The target was quinol monooxygenase from Larsenimonas.

Target sequence: MSITVIATIEAEEAHEKTVEKALRDVVSPSRDDAGCEMYVLSRDEDNSSLFVMLERWKDRSALKAHEQTPHYKTLMSTLKGKLVSVDIQVLDVLI

Starting antibody Fv, with heavy (HC) and light (LC) chains each numbered sequentially: VH: QVQLQESGPGLVKPSETLSLTCTVSGGSGSISRFNVGWIRQPPGKGLEWIGSIDRNGKTNYNPSLKSRVTISVDTSKNQFSLKMNSMTAADTAVYYCARIGRIYDLFNPGKESLFFLYWGQGTLVTVSS VL: QSALTQPPSVSGAPGQRVAISCTGSSALIGEDNPVHWYQQLPRTAPKLLIYGTDFRRSGVPDRFSGSQSGTSASLVITGLQPEDEADYFCQSYEESKKRHVFGTGTKVTVL

Co-folded model of the target and the binder:
Amino acid sequence: MSITVIATIEAEEAHEKTVEKALRDVVSPSRDDAGCEMYVLSRDEDNSSLFVMLERWKDRSALKAHEQTPHYKTLMSTLKGKLVSVDIQVLDVLI
Amino acid sequence: QVQLQESGPGLVKPSETLSLTCTVSGGSGSISRFNVGWIRQPPGKGLEWIGSIDRNGKTNYNPSLKSRVTISVDTSKNQFSLKMNSMTAADTAVYYCARIGRIYDLFNPGKESLFFLYWGQGTLVTVSS
Amino acid sequence: QSALTQPPSVSGAPGQRVAISCTGSSALIGEDNPVHWYQQLPRTAPKLLIYGTDFRRSGVPDRFSGSQSGTSASLVITGLQPEDEADYFCQSYEESKKRHVFGTGTKVTVL
Repeated sequence: MSITVIATIEAEEAHEKTVEKALRDVVSPSRDDAGCEMYVLSRDEDNSSLFVMLERWKDRSALKAHEQTPHYKTLMSTLKGKLVSVDIQVLDVLI
Repeated sequence: QVQLQESGPGLVKPSETLSLTCTVSGGSGSISRFNVGWIRQPPGKGLEWIGSIDRNGKTNYNPSLKSRVTISVDTSKNQFSLKMNSMTAADTAVYYCARIGRIYDLFNPGKESLFFLYWGQGTLVTVSS
Repeated sequence: QSALTQPPSVSGAPGQRVAISCTGSSALIGEDNPVHWYQQLPRTAPKLLIYGTDFRRSGVPDRFSGSQSGTSASLVITGLQPEDEADYFCQSYEESKKRHVFGTGTKVTVL
């Protein structure tokens, strides 16, 4: 069953640019991961430190494999200690 | 800069209901995107968590207060509300709202921690006849 | 029980090191339960200093640091300054019960 992931990520003010760069850099390799159907980075129009990654995956196995990739692990390492909030929703696609 | 501001009566009579609002401003976008907690501090004493509400409207309350507390959100006004019934002198405190921040371990999704990222300035509520 | 215990007070002269302990059960402090720290200056709201055990908020001087081992966490202030005189609280989040627990608080006095 296809899934949607909504990752809402708020950076520490001092790290806003570093966080944005890391998030931008992960998009292209993530789109090449097996089972990736969508991977789109957005920023809140009022809060420049607030980012949303909107993803779609073929199934949960594909998402789990993505989380094991070098580019995902590099993202996590770079973001460590630079975020004030992370919220992740994993949703079943109904239509 | 995110700003939170508590408002409501500074004086409440015993047995009455306290009603406070927390207004969020300062470029945070829609209030429906983040979580808010309510904390109180009796004069000269420590901090006590009252309860919290997430962006889906789900509430969690301190078990010692749960029977008397209701927290709600009005997204059209960017406001969170706290209602506390049956006030007594022991409820005299400074009341704070705070935006909740979250860290979590994606390899262990049940391992998250929440903290109070931005605080309002607080409002003193005195319960006196 | 479900409490985070801190010493009621600690003191030091300017330039010295002080440490504030925060102890609790394994349900409150552990590898998966990081501790967060707040500073409350007189007549002001608390302010987040350190979250996730050791992540310093923007604008917090590097003389503030946090650590955690076993069921104990510590906030350390080196190079103590007169403006550090405040109340300090630890806090954790007990995920299994969806609740926040604050420490008993520590008054730091600069001599």

All structures and binding outcomes here were predicted by a model, not measured.

The first mutant changed LC arginine 57 to lysine and LC serine 58 to arginine. Both original residues lay against target Glu12, the arginine forming a salt bridge and the serine hydrogen bonds. Predicted affinity fell sharply, and no reliable binding arrangement emerged. Extra positive charge did not help, which suggested that Glu12 needed a particular geometry from its partners.

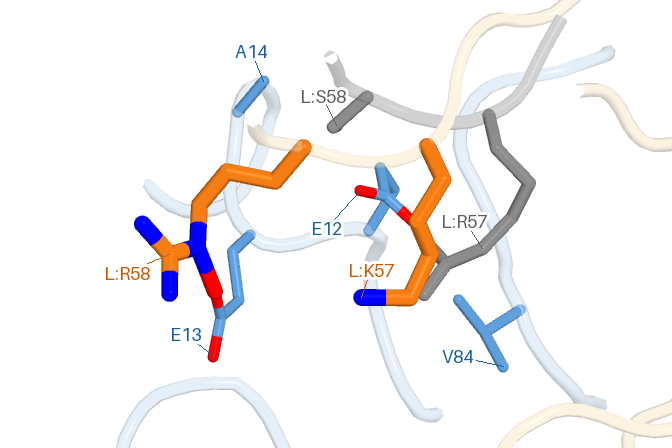
LC arginine 57 to lysine and serine 58 to arginine (old side chains gray, new orange), with target Glu12, Glu13, Ala14 and Val84 in blue. These views use one predicted model apiece and draw its polar contacts as dashes; only those that persist from model to model count as bonds in the text.

Next came LC phenylalanine 55 to tyrosine, at a ring that rested on target Lys80 and Gly81. This form was predicted to perform on a par with the reference, still the starting design, and was not kept. Tyrosine touched only Gly81, while HC Phe107 picked up target Met76. The added hydroxyl seemed to contribute little here.

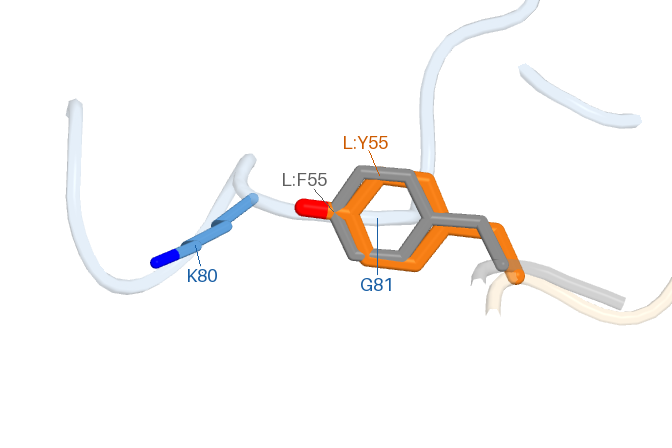
LC phenylalanine 55 to tyrosine, beside target Lys80 and Gly81.

HC arginine 102 to isoleucine was paired with LC arginine 57 to tyrosine. HC Arg102 had made backbone-to-backbone hydrogen bonds with target Val84 and Val86 and a salt bridge with Asp87, while LC Arg57 had paired with target Glu12. The changes made modelled binding far weaker, with no trustworthy placement of the antibody. Removing positive partners from both acidic residues was a plausible cause.

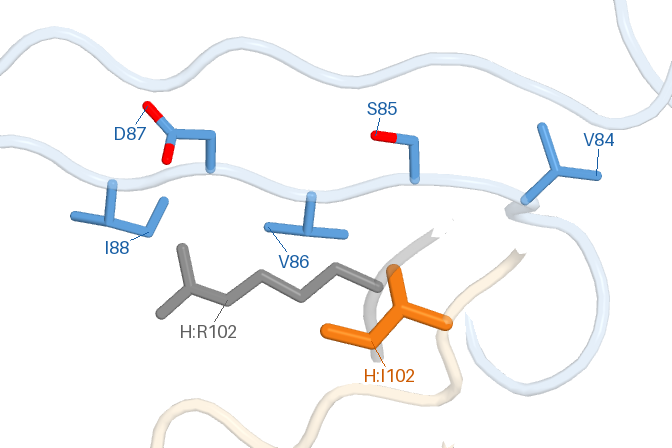
HC arginine 102 to isoleucine, along target Val84 through Ile88.

Another mutant combined HC arginine 102 to phenylalanine with LC serine 58 to histidine, replacing partners of target Asp87 and Glu12, respectively. Its computed affinity dropped steeply, and the complex was too uncertain to interpret. Phenylalanine cannot form a salt bridge, and histidine may have been too bulky, so either could have been responsible.

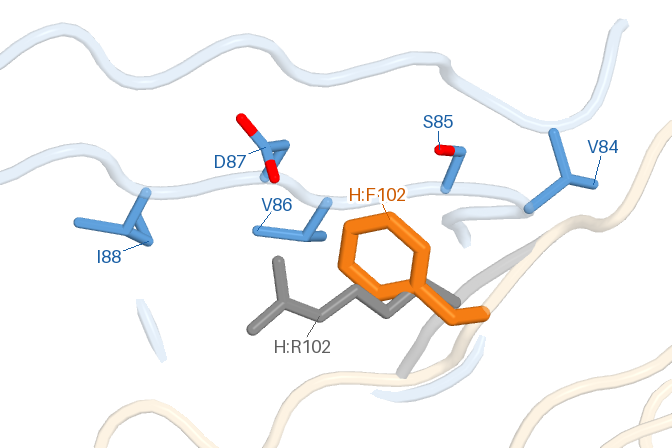
HC arginine 102 to phenylalanine, along target Val84 through Ile88.

HC arginine 55 to lysine came with HC isoleucine 103 to leucine. The arginine had lain against target Asp87 and Gln89, forming a salt bridge with the former, whereas the isoleucine only grazed target Leu83. The mutant was expected to bind about as well as the reference and was set aside. Neither new residue held a steady contact, and LC Phe55 lost target Lys80. HC Phe107 gained target Met76, perhaps offsetting those losses.

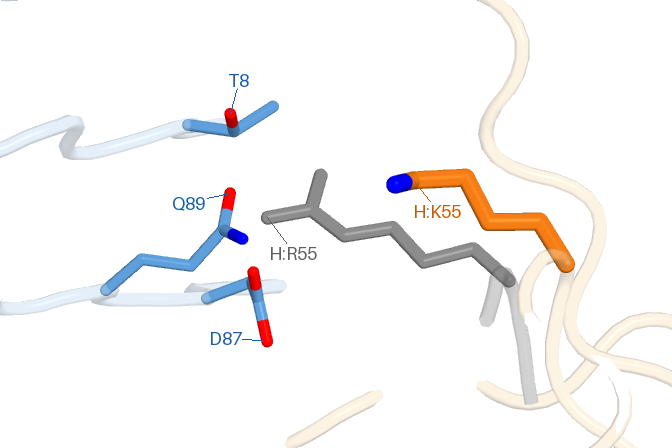
HC arginine 55 to lysine, near target Thr8, Asp87 and Gln89.

The next mutant changed HC glycine 101 to tyrosine and LC phenylalanine 55 to valine. The glycine had brushed target Val84 and Ser85, and the phenylalanine had covered target Lys80 and Gly81. These changes made predicted binding much weaker, leaving no dependable complex. Tyrosine may have crowded the target strand, or valine may have been too small to replace the ring.

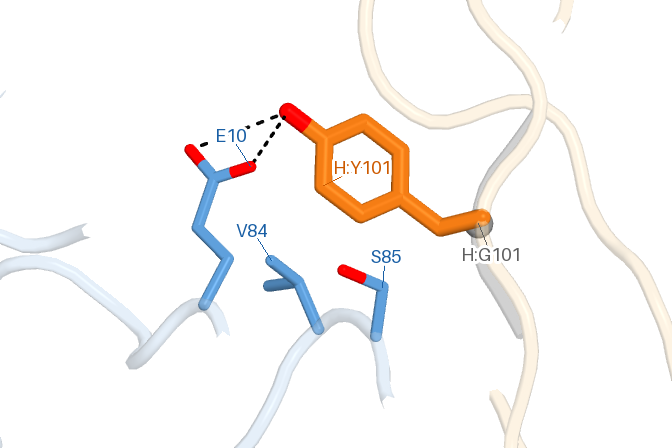
HC glycine 101 to tyrosine, near target Glu10, Val84 and Ser85.

HC isoleucine 103 to leucine, beside target Leu83, was then tried with HC glycine 29 to arginine, in CDR-H1, where the glycine had scarcely reached target Asp44 and Asp46. Predicted affinity increased, and this mutant became the reference.

HC Arg29 formed salt bridges with target Glu45 and Asp46, and its backbone hydrogen-bonded to Asp46. HC Ser28 gained a hydrogen bond to target Asp44 as HC Arg33 lost its salt bridge there, and HC Ile31 and Phe107 settled against target Leu50 and Met76, respectively. HC Leu103 made no lasting contact. A long, positive side chain reaching an acidic loop was the likeliest explanation, although neither change was tested alone.

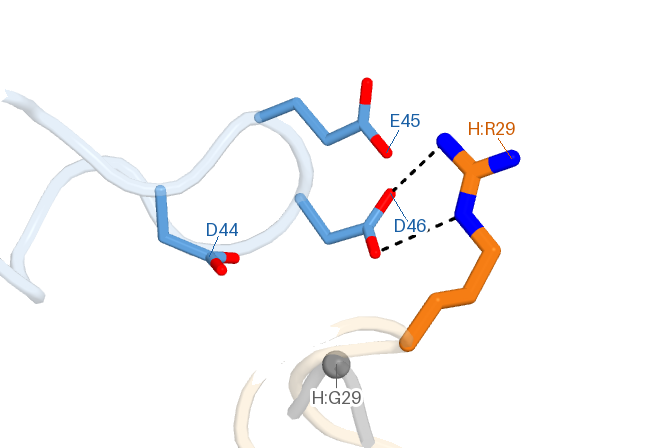
HC glycine 29 to arginine, beside target Asp44, Glu45 and Asp46.

On that background, HC arginine 102 to lysine joined LC phenylalanine 55 to tyrosine. The arginine had bonded to the backbone of target Val84 and paired with Asp87, and the ring had rested on target Lys80 and Gly81. This form was predicted to outperform the reference and replaced it. Lysine kept the backbone bond but not the salt bridge, while tyrosine kept both ring contacts. The contacts did not explain the gain.

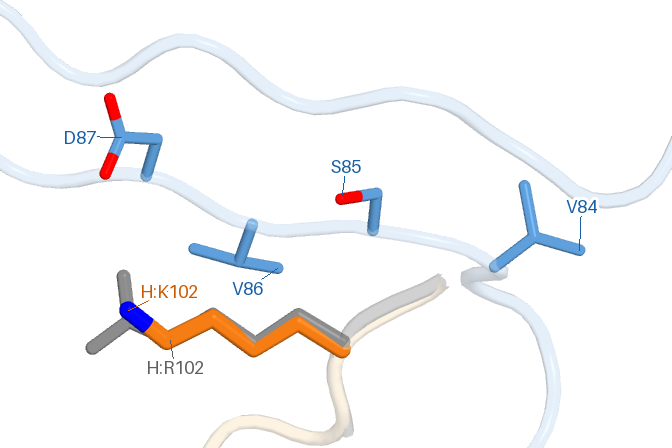
HC arginine 102 to lysine, along target Val84 through Asp87.

HC glycine 27 to serine altered a residue in only faint contact with target Asp46. It made computed binding weaker. Serine engaged Asp46 no better, and although HC Lys102 gained a salt bridge to target Asp87, HC Ser28 lost its hydrogen bond, HC Arg29 lost some packing and HC Ile31 shifted partners. The loop may have needed glycine's flexibility.

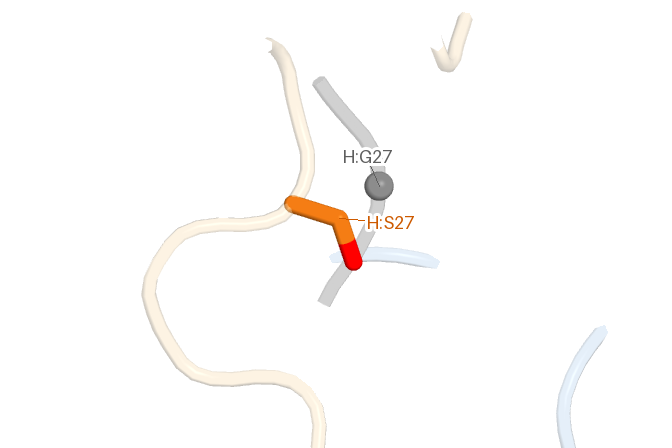
HC glycine 27 to serine, with no target residue near enough to be drawn.

HC leucine 117 to valine and LC arginine 57 to serine shortened side chains that had met target Val84 and Glu12, respectively. Expected affinity decreased greatly, and the antibody could not be placed with any certainty. Lost hydrophobic packing, the missing salt bridge or both could have been to blame.

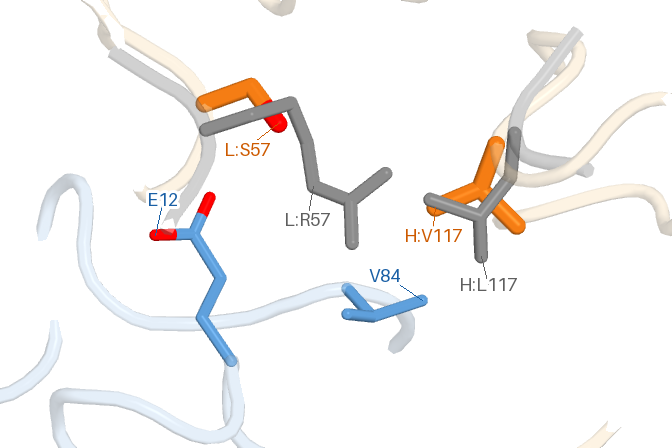
LC arginine 57 to serine and HC leucine 117 to valine, with target Glu12 and Val84.

LC arginine 57 to glycine and LC serine 58 to arginine replaced both partners of target Glu12. This form was predicted to perform far worse than the reference and gave no interpretable interface. An arginine one position along apparently could not stand in for the original pair.

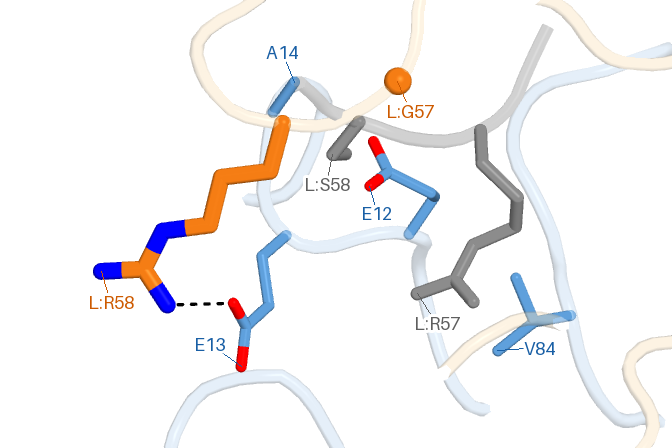
LC arginine 57 to glycine and serine 58 to arginine, with target Glu12, Glu13, Ala14 and Val84.

HC arginine 29 to glycine was combined with HC arginine 55 to lysine. The former arginine had engaged target Glu45 and Asp46, the latter target Asp87 and Gln89. The changes made modelled binding weaker. Glycine only skimmed Asp46, lysine touched Asp87 without a salt bridge, and HC Ser28 and Ile31 lost their contacts. HC Arg33 and Lys102 gained salt bridges, seemingly too little to compensate. The result fitted a useful role for HC Arg29 without isolating it.

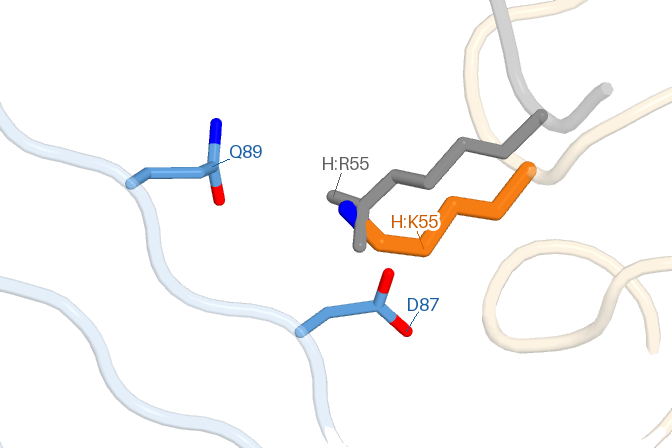
HC arginine 55 to lysine, beside target Asp87 and Gln89.

HC leucine 106 to phenylalanine changed a CDR-H3 residue that had leaned on the target's helical Tyr72 and Met76. Predicted affinity rose, and this mutant became the reference. The ring gave up Tyr72, kept Met76 and reached target Leu83 and Val86. Its larger surface probably filled the hydrophobic space between helix and strand more fully.

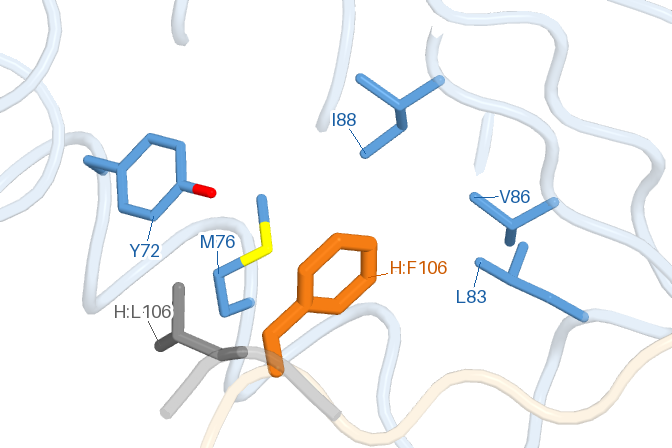
HC leucine 106 to phenylalanine, among target Tyr72, Met76, Leu83, Val86 and Ile88.

HC tyrosine 104 to serine came with LC tyrosine 55 to phenylalanine. The HC ring had covered target Val86 and Ile88, and the LC ring target Gly81. This form was computed to perform worse than the reference. Serine held no steady contact, although HC Lys102 gained a backbone bond to Val86 and HC Phe106 reached Ile88. Since LC Phe55 still touched Gly81, losing the HC ring was the likelier cause.

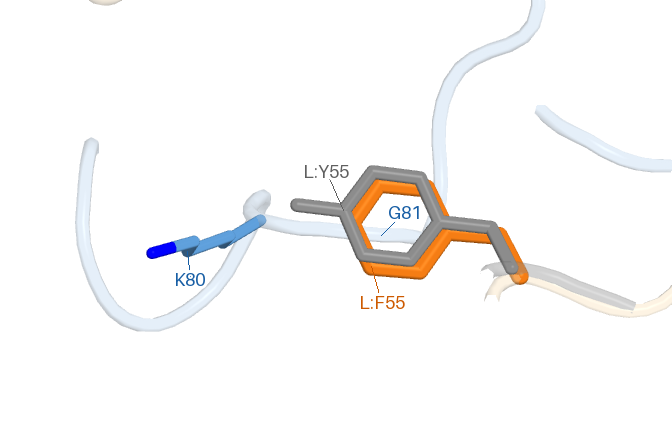
LC tyrosine 55 to phenylalanine, beside target Lys80 and Gly81.

HC isoleucine 31 to tryptophan was paired with HC glycine 101 to proline. The isoleucine had sat against target Thr8 and Leu50, and the glycine had grazed target Val84 and Ser85. The changes made predicted binding far weaker. Tryptophan kept both contacts and proline pressed on Val84, but HC Tyr104 lost target Ile88 and LC Arg57 lost target Glu12. Proline may have distorted CDR-H3, or the bulky tryptophan may have tilted the antibody.

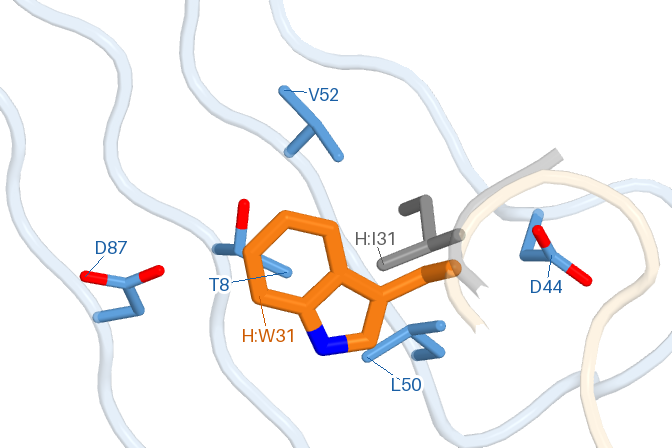
HC isoleucine 31 to tryptophan, near target Thr8, Asp44, Leu50, Val52 and Asp87.

The best design carried HC Arg29, Lys102, Leu103 and Phe106 with LC Tyr55. It was predicted to bind far better than the starting antibody, with moderate confidence in the modelled interface.

Final sequence: VH: QVQLQESGPGLVKPSETLSLTCTVSGGSRSISRFNVGWIRQPPGKGLEWIGSIDRNGKTNYNPSLKSRVTISVDTSKNQFSLKMNSMTAADTAVYYCARIGKLYDFFNPGKESLFFLYWGQGTLVTVSS VL: QSALTQPPSVSGAPGQRVAISCTGSSALIGEDNPVHWYQQLPRTAPKLLIYGTDYRRSGVPDRFSGSQSGTSASLVITGLQPEDEADYFCQSYEESKKRHVFGTGTKVTVL

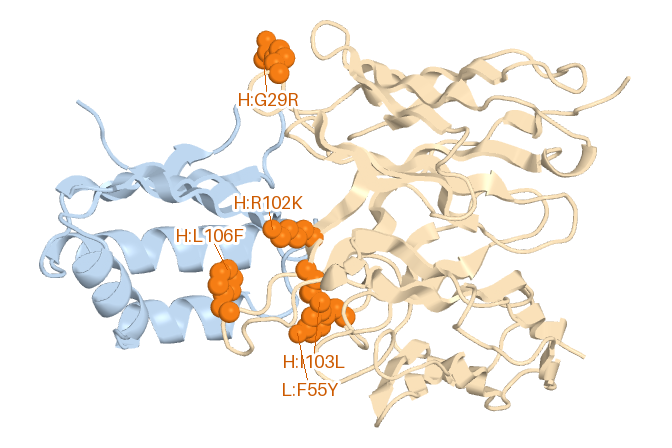
The final complex, with the target pale blue, the antibody pale orange and the changed side chains as orange spheres.

Overall, the predictions favored positive side chains facing the target's acidic residues: HC Arg29 at Glu45 and Asp46, HC Arg55 and Lys102 at Asp87, the untested HC Arg99 at Glu10, and LC Arg57, helped by the small polar LC Ser58, at Glu12. They also favored aromatic rings on the target's hydrophobic surface, with HC Tyr104 on Val86 and Ile88, HC Phe106 on Met76, Leu83 and Val86, and HC Phe107 against the helix. HC Phe115, HC Leu117 and the backbone of HC Lys102 held target Val84, and either phenylalanine or tyrosine suited LC position 55.

The predictions disfavored replacing HC Gly27 and, judging only from paired changes, disturbing LC Arg57 or Ser58, putting a hydrophobic residue at HC position 102, replacing HC Gly101, or shrinking HC Tyr104 or Leu117.